# Antibody substitutions at the surface of a clostridial cupin

The target was a cupin domain-containing protein from Clostridia.

Target sequence: MIRRKDELTKVVGPIEGGKGNITRELLIEGDELKNQAKVFAKLSVPVGGSVGLHEHNKDYEVYYILSGKGEVLDGDKIVQVNEGDVVYAINTKHYIENIGDEELVFLAVIINL

Starting antibody Fv, numbered sequentially along each chain: VH: EVQLVESGGGLVQPGGSLRLSCAASGYDIDDGKTNWVRQAPGKGLEWMGWIHLSIDFIIYADSVKGRFTFSLDTSKSTAYLQMNSLRAEDTAVYYCARTLTGGLLAYWGQGTLVTVSS VL: DIQMTQSPSSLSASVGDRVTITCKASQNIDDNLAWYQQKPGKAPKALIYSASKLESGVPYRFSGSGSGTDFTLTISSLQPEDFATYYCQQNNDYPWTFGQGTKVEIK

Here is the predicted structure of the unmutated complex.
């Protein structure tokens, strides 16, 4: 099965109490996730926007940065992330903010443990 | 219009304490980072750290860690800098500043002078 | 900590001169560099962000360049109101650090 980019389900709104409206483009969804993942989506964060502070229990999250400049909470440190970087969050609070002057775009995957 | 106004500076003895205020207007003070920067007379700028309330995180520069505390009162749109165990080398103009894109300190207050002297 | 070193520490120039100030980082900071102008008795004013991007309301005679460890602020035609001290600042890693400043005096 091939899903074309203009056929992706879009969900627009704040995520985890963050700032701004995040566009989520669902790459696979529903039964396609096979109860192995909760999220497999491309996220677009507007300038000054963020995915709010949240914690993973019984799952983990991976971000793969496709474009833009972000800032993340990585354990007890705040770290800048750029295109090509990978964020891995398990058993920790994390957050990502767009600190650039263009849209921050990343792949987000939440895998069940 | 974004504005930041520092207050509470003055003369204090070594070992004393002082609380500075940074009144913010024209934006939501819990949105992003509120920074403190100081400048000793005739010297350069020193970043002291920031508070980011929405992620419940504070970074202190090593020079002030343990002696200085940042806080916010969102109901008053005011940031606070509590300074304890003051030393002569803490004599400076103290600025608060708002971070924008790329870590830029885009908006600054006019500063308030703290003098630590016997 | 990332050390930022500015050159020169001071300079004198005439109105209309091209002025160049350099800033070196002790390690790679990509384009995570800002420039500020501070006039005597005033708070710093942001000029440049992301090494080369001009902040809103800043005159076009100001420009920034560089990436990695070597950065330059240029004033293409110095004006009387450009008498000030200029600071670079890295925002790649915490703690954020400033250069020691460059004082520009008008002849």

Nothing here rests on binding measurements; every structure and every effect is a prediction.

## The CDR loops and their polar partners

The first mutant combined VH Lys33→Tyr, VH Thr101→Leu and VL Asn92→Thr, and was computed to be strongly unfavorable. In the starting design, VH Lys33 formed a salt bridge with target Glu71, VH Thr101 rested against target Gly100 and Asp101, and VL Asn92 grazed target Gln80. The mutant could not be placed reliably on the target. Tyrosine lacks lysine's charge, so losing the bridge was one plausible cause. The starting design remained the running best.

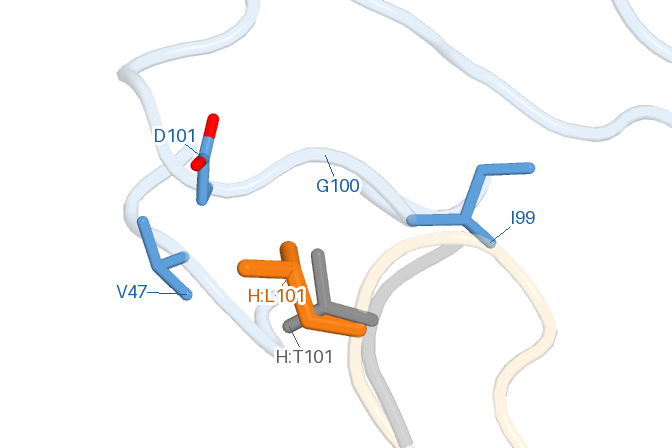
VH Thr101→Leu, laid onto the earlier design's pose, with the old side chain in gray, the new one in orange and target Val47, Ile99, Gly100 and Asp101 in blue. Each close-up shows one of several predicted models, with close polar atoms joined by dashes; the text follows the consensus of the predictions, so the two can differ.

VL Lys53→Arg, in CDR-L2, was computed to be unfavorable. Arginine kept both the packing and the salt bridge that lysine had made with target Asp101. However, that aspartate lost its hydrogen bond from VL Tyr49 and its contact with VH Thr101. Even a swap that preserves charge can apparently unsettle the neighbors.

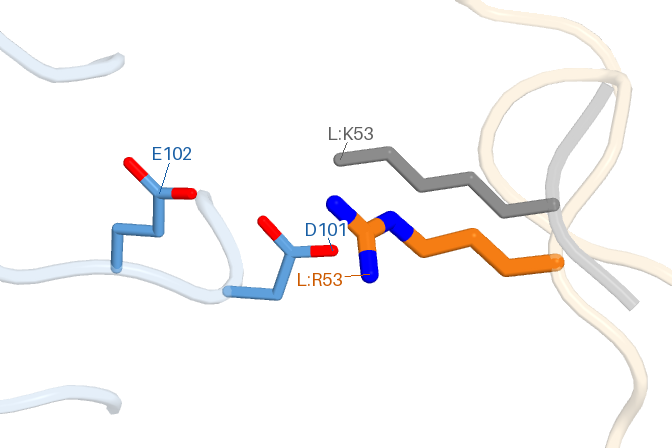
VL Lys53→Arg beside target Asp101 and Glu102.

For VH Thr101→Asn, in CDR-H3, the computed effect was neutral. Threonine's packing against target Gly100 and Asp101 gave way to glancing contacts with those residues and with target Val47 and Ile99. Threonine itself therefore seemed dispensable, but the running best did not change.

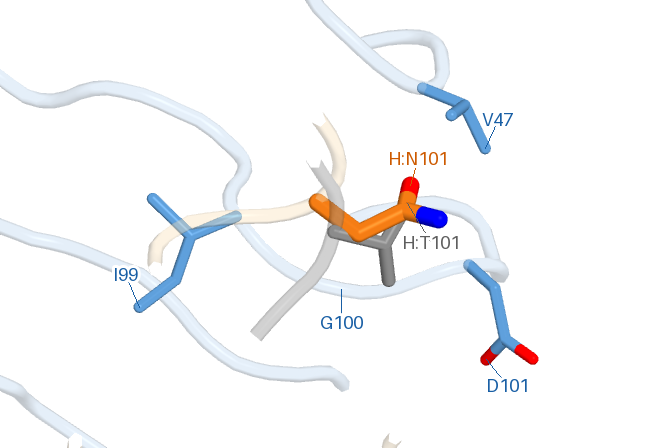
VH Thr101→Asn among target Val47, Ile99, Gly100 and Asp101.

Together, VH Lys33→Thr, VL Asp31→Ser and VL Asn32→Phe were computed to be highly unfavorable. The mutant had no dependable binding geometry. It gave up the side chains that bridged VH Lys33 to target Glu71 and VL Asp31 to target Lys69, and phenylalanine could not reproduce the hydrogen bonds from VL Asn32 to target Lys69 and Gln80. Any of these losses could have mattered.

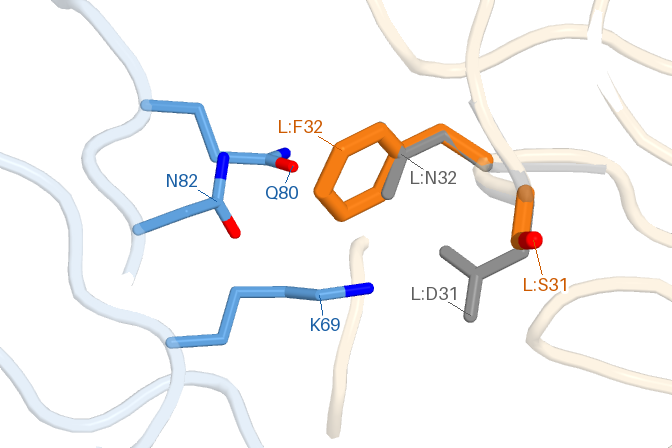
VL Asn32→Phe and Asp31→Ser, laid onto the earlier design's pose, near target Lys69, Gln80 and Asn82.

Next came VH Asp31→Asn, VH Ile55→Phe and VL Asp31→Gln, computed to be very unfavorable. VH Asp31 had lain against target Lys19, and VH Ile55 against target Tyr95. The substitutions neutralized acids beside target Lys19 and Lys69 while enlarging a side chain that was already packed. With the mutant's placement uncertain, charge and size could not be separated as causes.

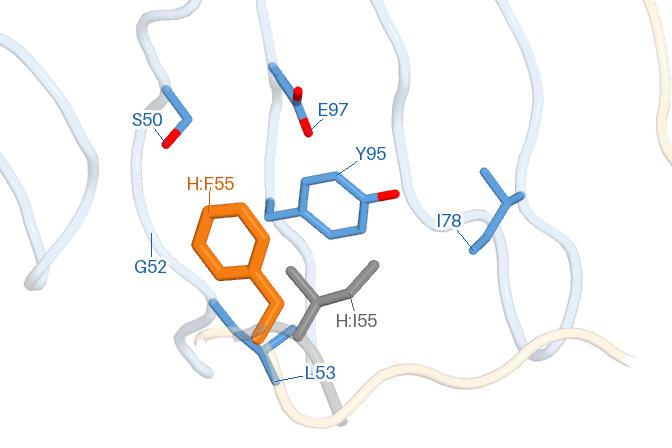
VH Ile55→Phe with target Leu53, Ile78, Tyr95 and Glu97.

The mutant carrying VH Asp31→Met, VL Asp31→Tyr and VL Lys53→Phe was computed to be strongly unfavorable, and no trustworthy complex emerged. Large, uncharged side chains had replaced the partners of target Lys19, Lys69 and Asp101. These probably suited such a charged surface poorly, and the starting design stayed the running best.

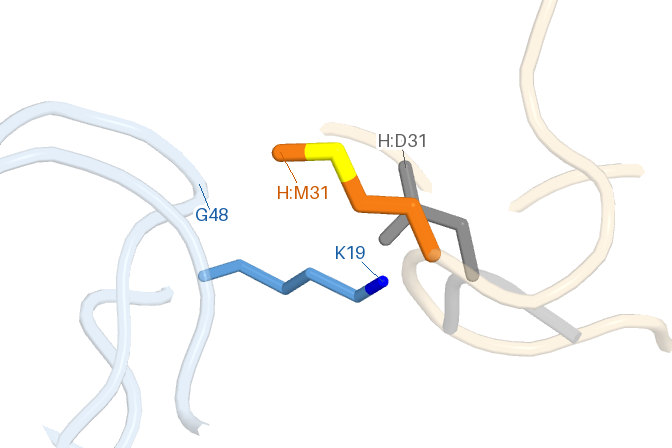
VH Asp31→Met near target Lys19 and Gly48.

## Around target Gln80

VL Asn92→Tyr, in CDR-L3, was computed to be favorable. Where asparagine had only brushed target Gln80, tyrosine packed against it. An aromatic ring offers a broad, flat face to a glutamine side chain, which probably explained the gain. This mutant became the running best.

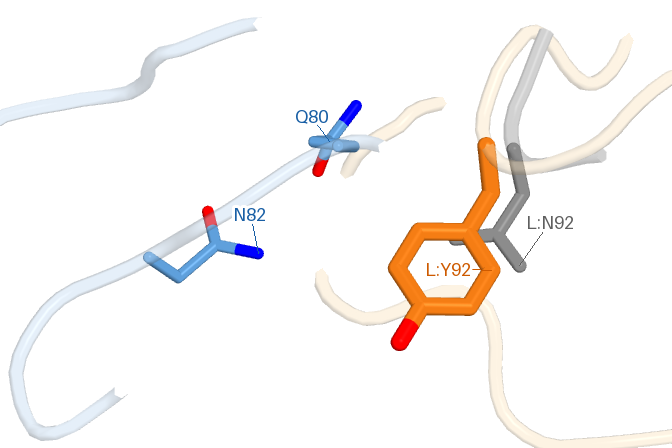
VL Asn92→Tyr beside target Gln80 and Asn82.

In CDR-L1, VL Asn32→Tyr was computed to be unfavorable. Asparagine's hydrogen bonds to target Lys69 and Gln80 became packing contacts, and tyrosine also reached target Asn82 and hydrogen-bonded to it. New hydrogen bonds joined VL Ser50 to target Lys69 and the VL Asn91 backbone to target Gln80. These additions apparently did not make up for a compact amide that satisfied its polar partners directly, and asparagine stayed.

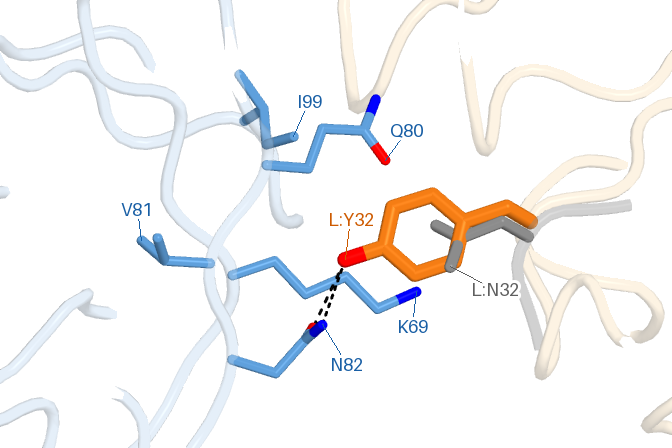
VL Asn32→Tyr among target Lys69, Gln80, Val81, Asn82 and Ile99.

## The target Ile78 patch and the flanking loops

An unfavorable effect was computed for VH Asp31→Ser, VH Phe57→Leu and VH Thr101→Gln together. In CDR-H2, Phe57 had covered target Leu73, Asp76 and Ile78, whereas leucine reached only Ile78. VH Gln101 kept the contact with target Gly100 but not Asp101, and VH Ser31 skimmed target Lys19 much as aspartate had. Reduced packing may have outweighed a hydrogen bond gained between the VL Asn91 backbone and target Gln80.

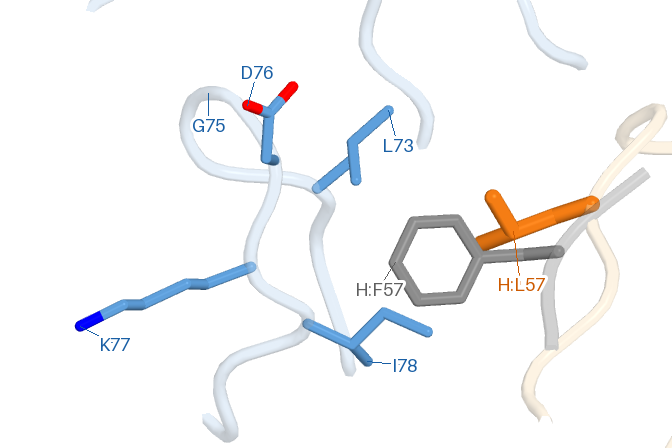
VH Phe57→Leu near target Leu73, Asp76, Lys77 and Ile78.

VH Phe57→Val, VL Asp31→Thr and VL Tyr94→Val formed a mutant computed to be highly unfavorable, with no well-defined position on the target. VH Phe57 and VL Tyr94 had both packed against target Ile78, and the tyrosine had also hydrogen-bonded to target Glu71. Valine has neither their reach nor a hydroxyl, while threonine lacked the charge to pair with target Lys69.

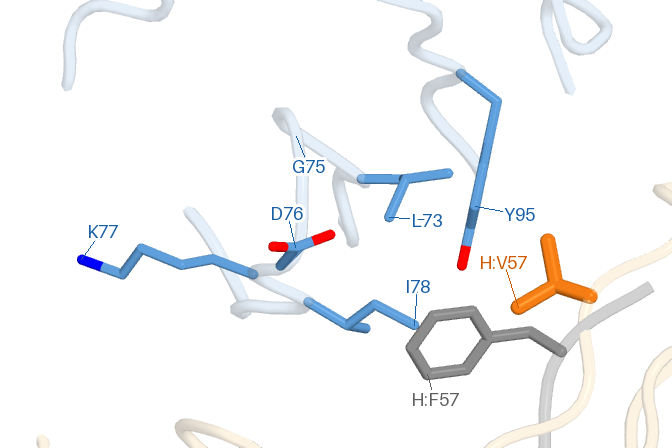
VH Phe57→Val near target Leu73, Asp76, Ile78 and Tyr95.

With VH Ile59→Thr, VL Asp30→Tyr and VL Tyr49→Gln, the computed effect was unfavorable. None of the new side chains held a lasting contact with the target. VH Ile59 had packed against target Ile78, and VL Asp30 had grazed target Asn82. VL Tyr49, a framework residue, had both packed against and hydrogen-bonded to target Asp101, which now lost VH Thr101 as well. The interface seemed to have thinned at both patches.

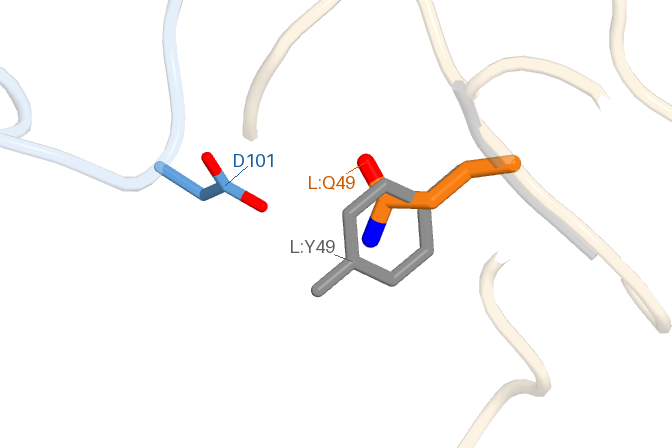
VL Tyr49→Gln beside target Asp101.

The combination of VH Ile55→Lys, VH Thr101→Gly and VL Tyr94→Asp was computed to be very unfavorable. Its geometry was unresolved, so the explanation remained tentative. Lysine brought a charge to where VH Ile55 had met target Leu73 and Tyr95, and glycine removed the side chain facing target Gly100 and Asp101. Aspartate replaced the hydrogen-bond donor to target Glu71 with a potentially repulsive acid.

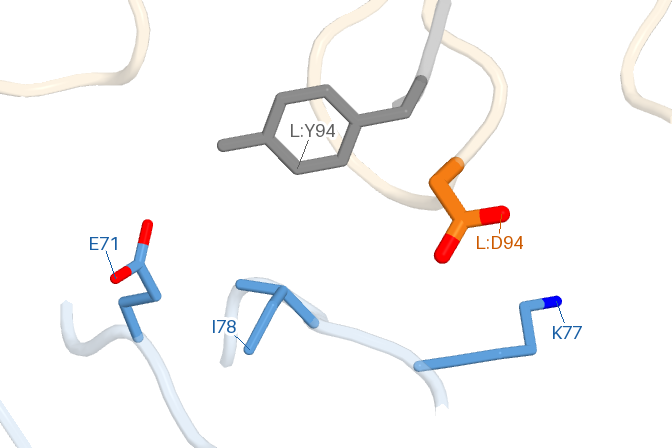
VL Tyr94→Asp near target Glu71, Lys77 and Ile78.

## The light-chain loops and their neighbors

VL Tyr92→Phe was computed to make essentially no difference. Phenylalanine packed against target Gln80 just as tyrosine had, suggesting that the ring mattered and the hydroxyl added little. The running best kept tyrosine.

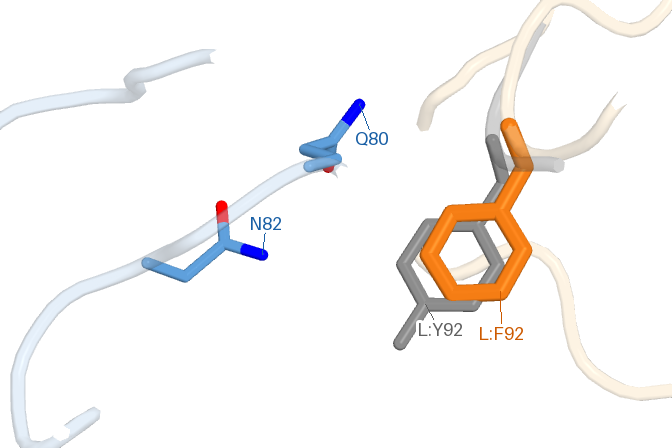
VL Tyr92→Phe beside target Gln80 and Asn82.

VH Phe57→Tyr, VL Asp31→Glu and VL Tyr49→Met were jointly computed to be strongly unfavorable. VH Tyr57 retained phenylalanine's contacts, reached target Lys77 and hydrogen-bonded to the backbone of target Asp76. But VL Glu31 lost the bridge to target Lys69 despite keeping its charge, and VL Met49 made only faint contact with target Asp101, without tyrosine's hydrogen bond. VH Ile59 and Thr101 also lost their packing. The bridge may depend on side-chain length as well as charge.

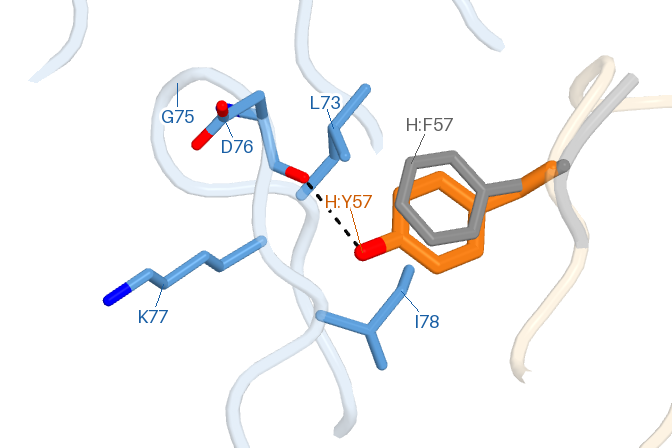
VH Phe57→Tyr with target Leu73, Asp76, Lys77 and Ile78.

For VL Asp30→Gly, VL Asn32→Asp and VL Tyr94→Pro, the computed result was highly unfavorable. VL Asp32 formed a salt bridge with target Lys69 in place of asparagine's hydrogen bonds to target Lys69 and Gln80. Glycine lost the slight contact with target Asn82, and proline lost tyrosine's hold on target Glu71 and Ile78. VH Ile59 also came away from that isoleucine. The new bridge did not rescue the combination.

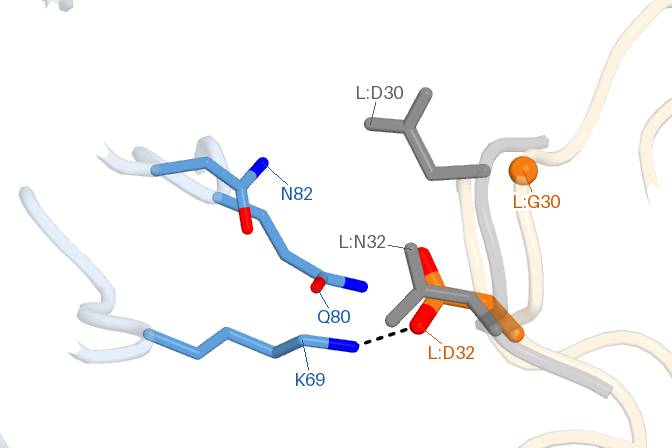
VL Asn32→Asp and Asp30→Gly near target Lys69, Gln80 and Asn82.

## CDR-H3 and the adjoining loops

The mutant with VH Thr101→Ile, VH Gly103→Leu and VL Lys53→Arg was computed to be favorable. VH Ile101 traded target Gly100 for Val47 while still touching target Asp101. VH Leu103 packed against target Ile99, where glycine had made no stable contact, and VL Arg53 kept the salt bridge to target Asp101. In addition, VH Phe57 reached target Lys77 and the VL Asn91 backbone hydrogen-bonded to target Gln80.

Since the arginine alone had been unfavorable, the new hydrophobic packing in CDR-H3 was the likelier source of the gain, though neither VH substitution was tested separately. All three entered the running best.

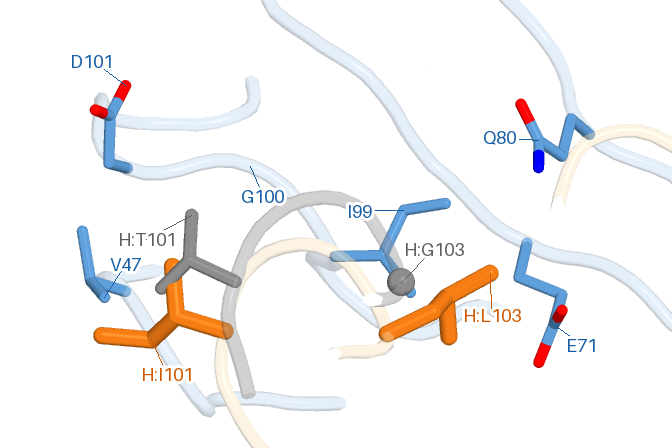
VH Thr101→Ile and Gly103→Leu with target Val47, Ile99, Gly100 and Asp101.

Adding VH Leu53→Ala, VH Leu100→Gly and VL Tyr92→Trp was computed to be favorable. Neither VH position engaged the target consistently, before or after. VL Tyr92 had only grazed target Gln80 in the running best, and the larger tryptophan ring packed against it. Elsewhere, VH His52 gained a hydrogen bond to target Tyr95, VH Phe57 left target Lys77, and VH Arg98 approached the like-charged target Lys19. Tryptophan may have helped, but so might indirect effects of the smaller VH side chains. This became the running best.

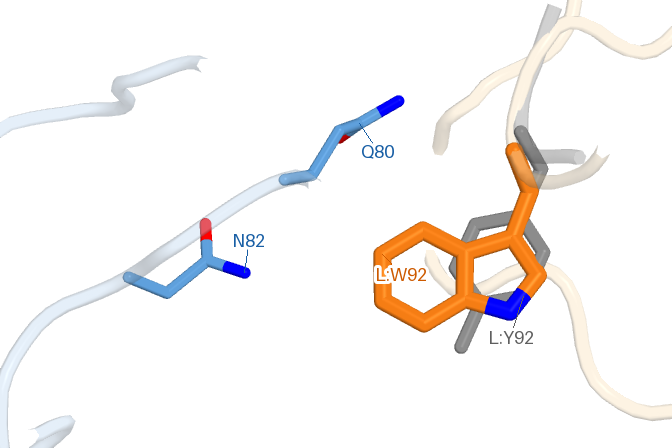
VL Tyr92→Trp beside target Gln80 and Asn82.

VH Leu103→Met, VL Asp31→Ser and VL Asn32→Asp made a mutant computed to be strongly unfavorable. Methionine preserved the packing against target Ile99. VL Ser31 lost the bridge to target Lys69, and VL Asp32 took it over in place of asparagine's hydrogen bond. VH Phe57 regained target Lys77 and VL Ser50 hydrogen-bonded to target Asp101. However, the backbone hydrogen bond from VH Gly102 to target Ile99 disappeared, as did the VL Tyr49 hydrogen bond to target Asp101 and the VL Trp92 packing against target Gln80. Moving the acid along the loop may have shifted the whole fit.

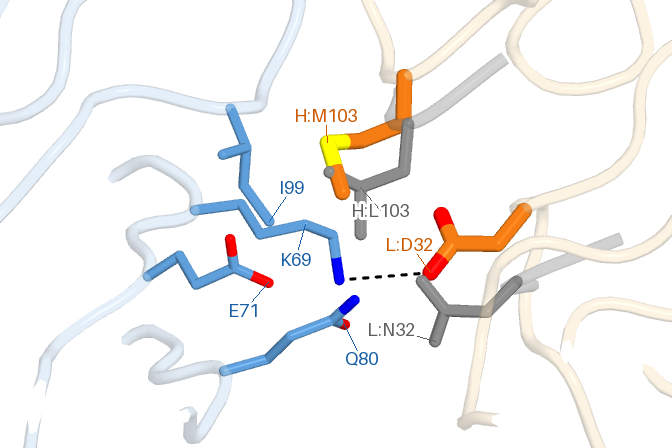
VH Leu103→Met and VL Asn32→Asp with target Lys69, Glu71, Gln80 and Ile99.

## The whole interface

The best design overall carried VH Leu53→Ala, Leu100→Gly, Thr101→Ile and Gly103→Leu, with VL Lys53→Arg and Asn92→Trp. It was computed to be far more favorable than the starting design, and its interface was predicted with confidence.

Final sequence: VH: EVQLVESGGGLVQPGGSLRLSCAASGYDIDDGKTNWVRQAPGKGLEWMGWIHASIDFIIYADSVKGRFTFSLDTSKSTAYLQMNSLRAEDTAVYYCARTGIGLLLAYWGQGTLVTVSS VL: DIQMTQSPSSLSASVGDRVTITCKASQNIDDNLAWYQQKPGKAPKALIYSASRLESGVPYRFSGSGSGTDFTLTISSLQPEDFATYYCQQNWDYPWTFGQGTKVEIK

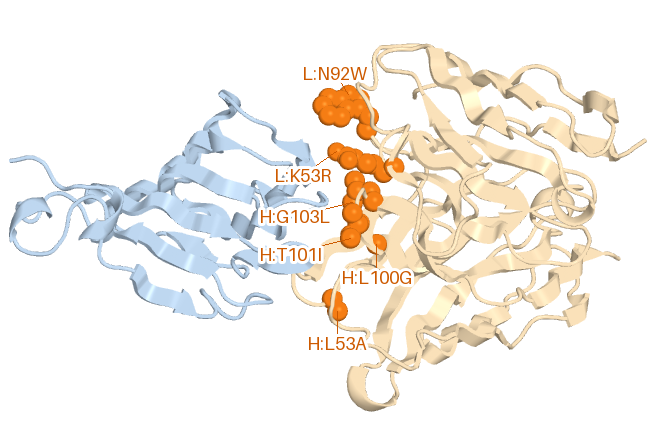
The final complex, with the target in pale blue, the binder in pale orange and the side chains that differ from the start as orange spheres.

The predictions favored keeping the charged partners in place: VL Asp31 for target Lys69, VH Lys33 for target Glu71 and Glu97, and VH Asp31 for target Lys19. Every mutant that replaced VL Asp31 or VH Lys33 was strongly unfavorable, although each carried other substitutions too. Target Asp101 was served by a basic residue at VL 53 and by the ring and hydroxyl of VL Tyr49. The small amide of VL Asn32 suited target Lys69.

They also favored broad nonpolar cover over target Ile78 and its neighbors, supplied by VH Trp50, Phe57 and Ile59 and by VL Tyr94, whose hydroxyl reached target Glu71. VH Ile55 and His52 met target Tyr95. The gains accompanied an aromatic ring at VL 92 against target Gln80, and aliphatic side chains at VH 101 and 103 against target Val47 and Ile99, on either side of the backbone hydrogen bond from VH Gly102.

On these predictions, a designer should avoid neutralizing or moving the salt-bridge partners, shrinking the side chains around target Ile78, replacing VL Tyr49, or putting a bulky ring at VL 32. What this target appeared to reward was fuller packing at loosely contacting positions, with its charged partners left in place.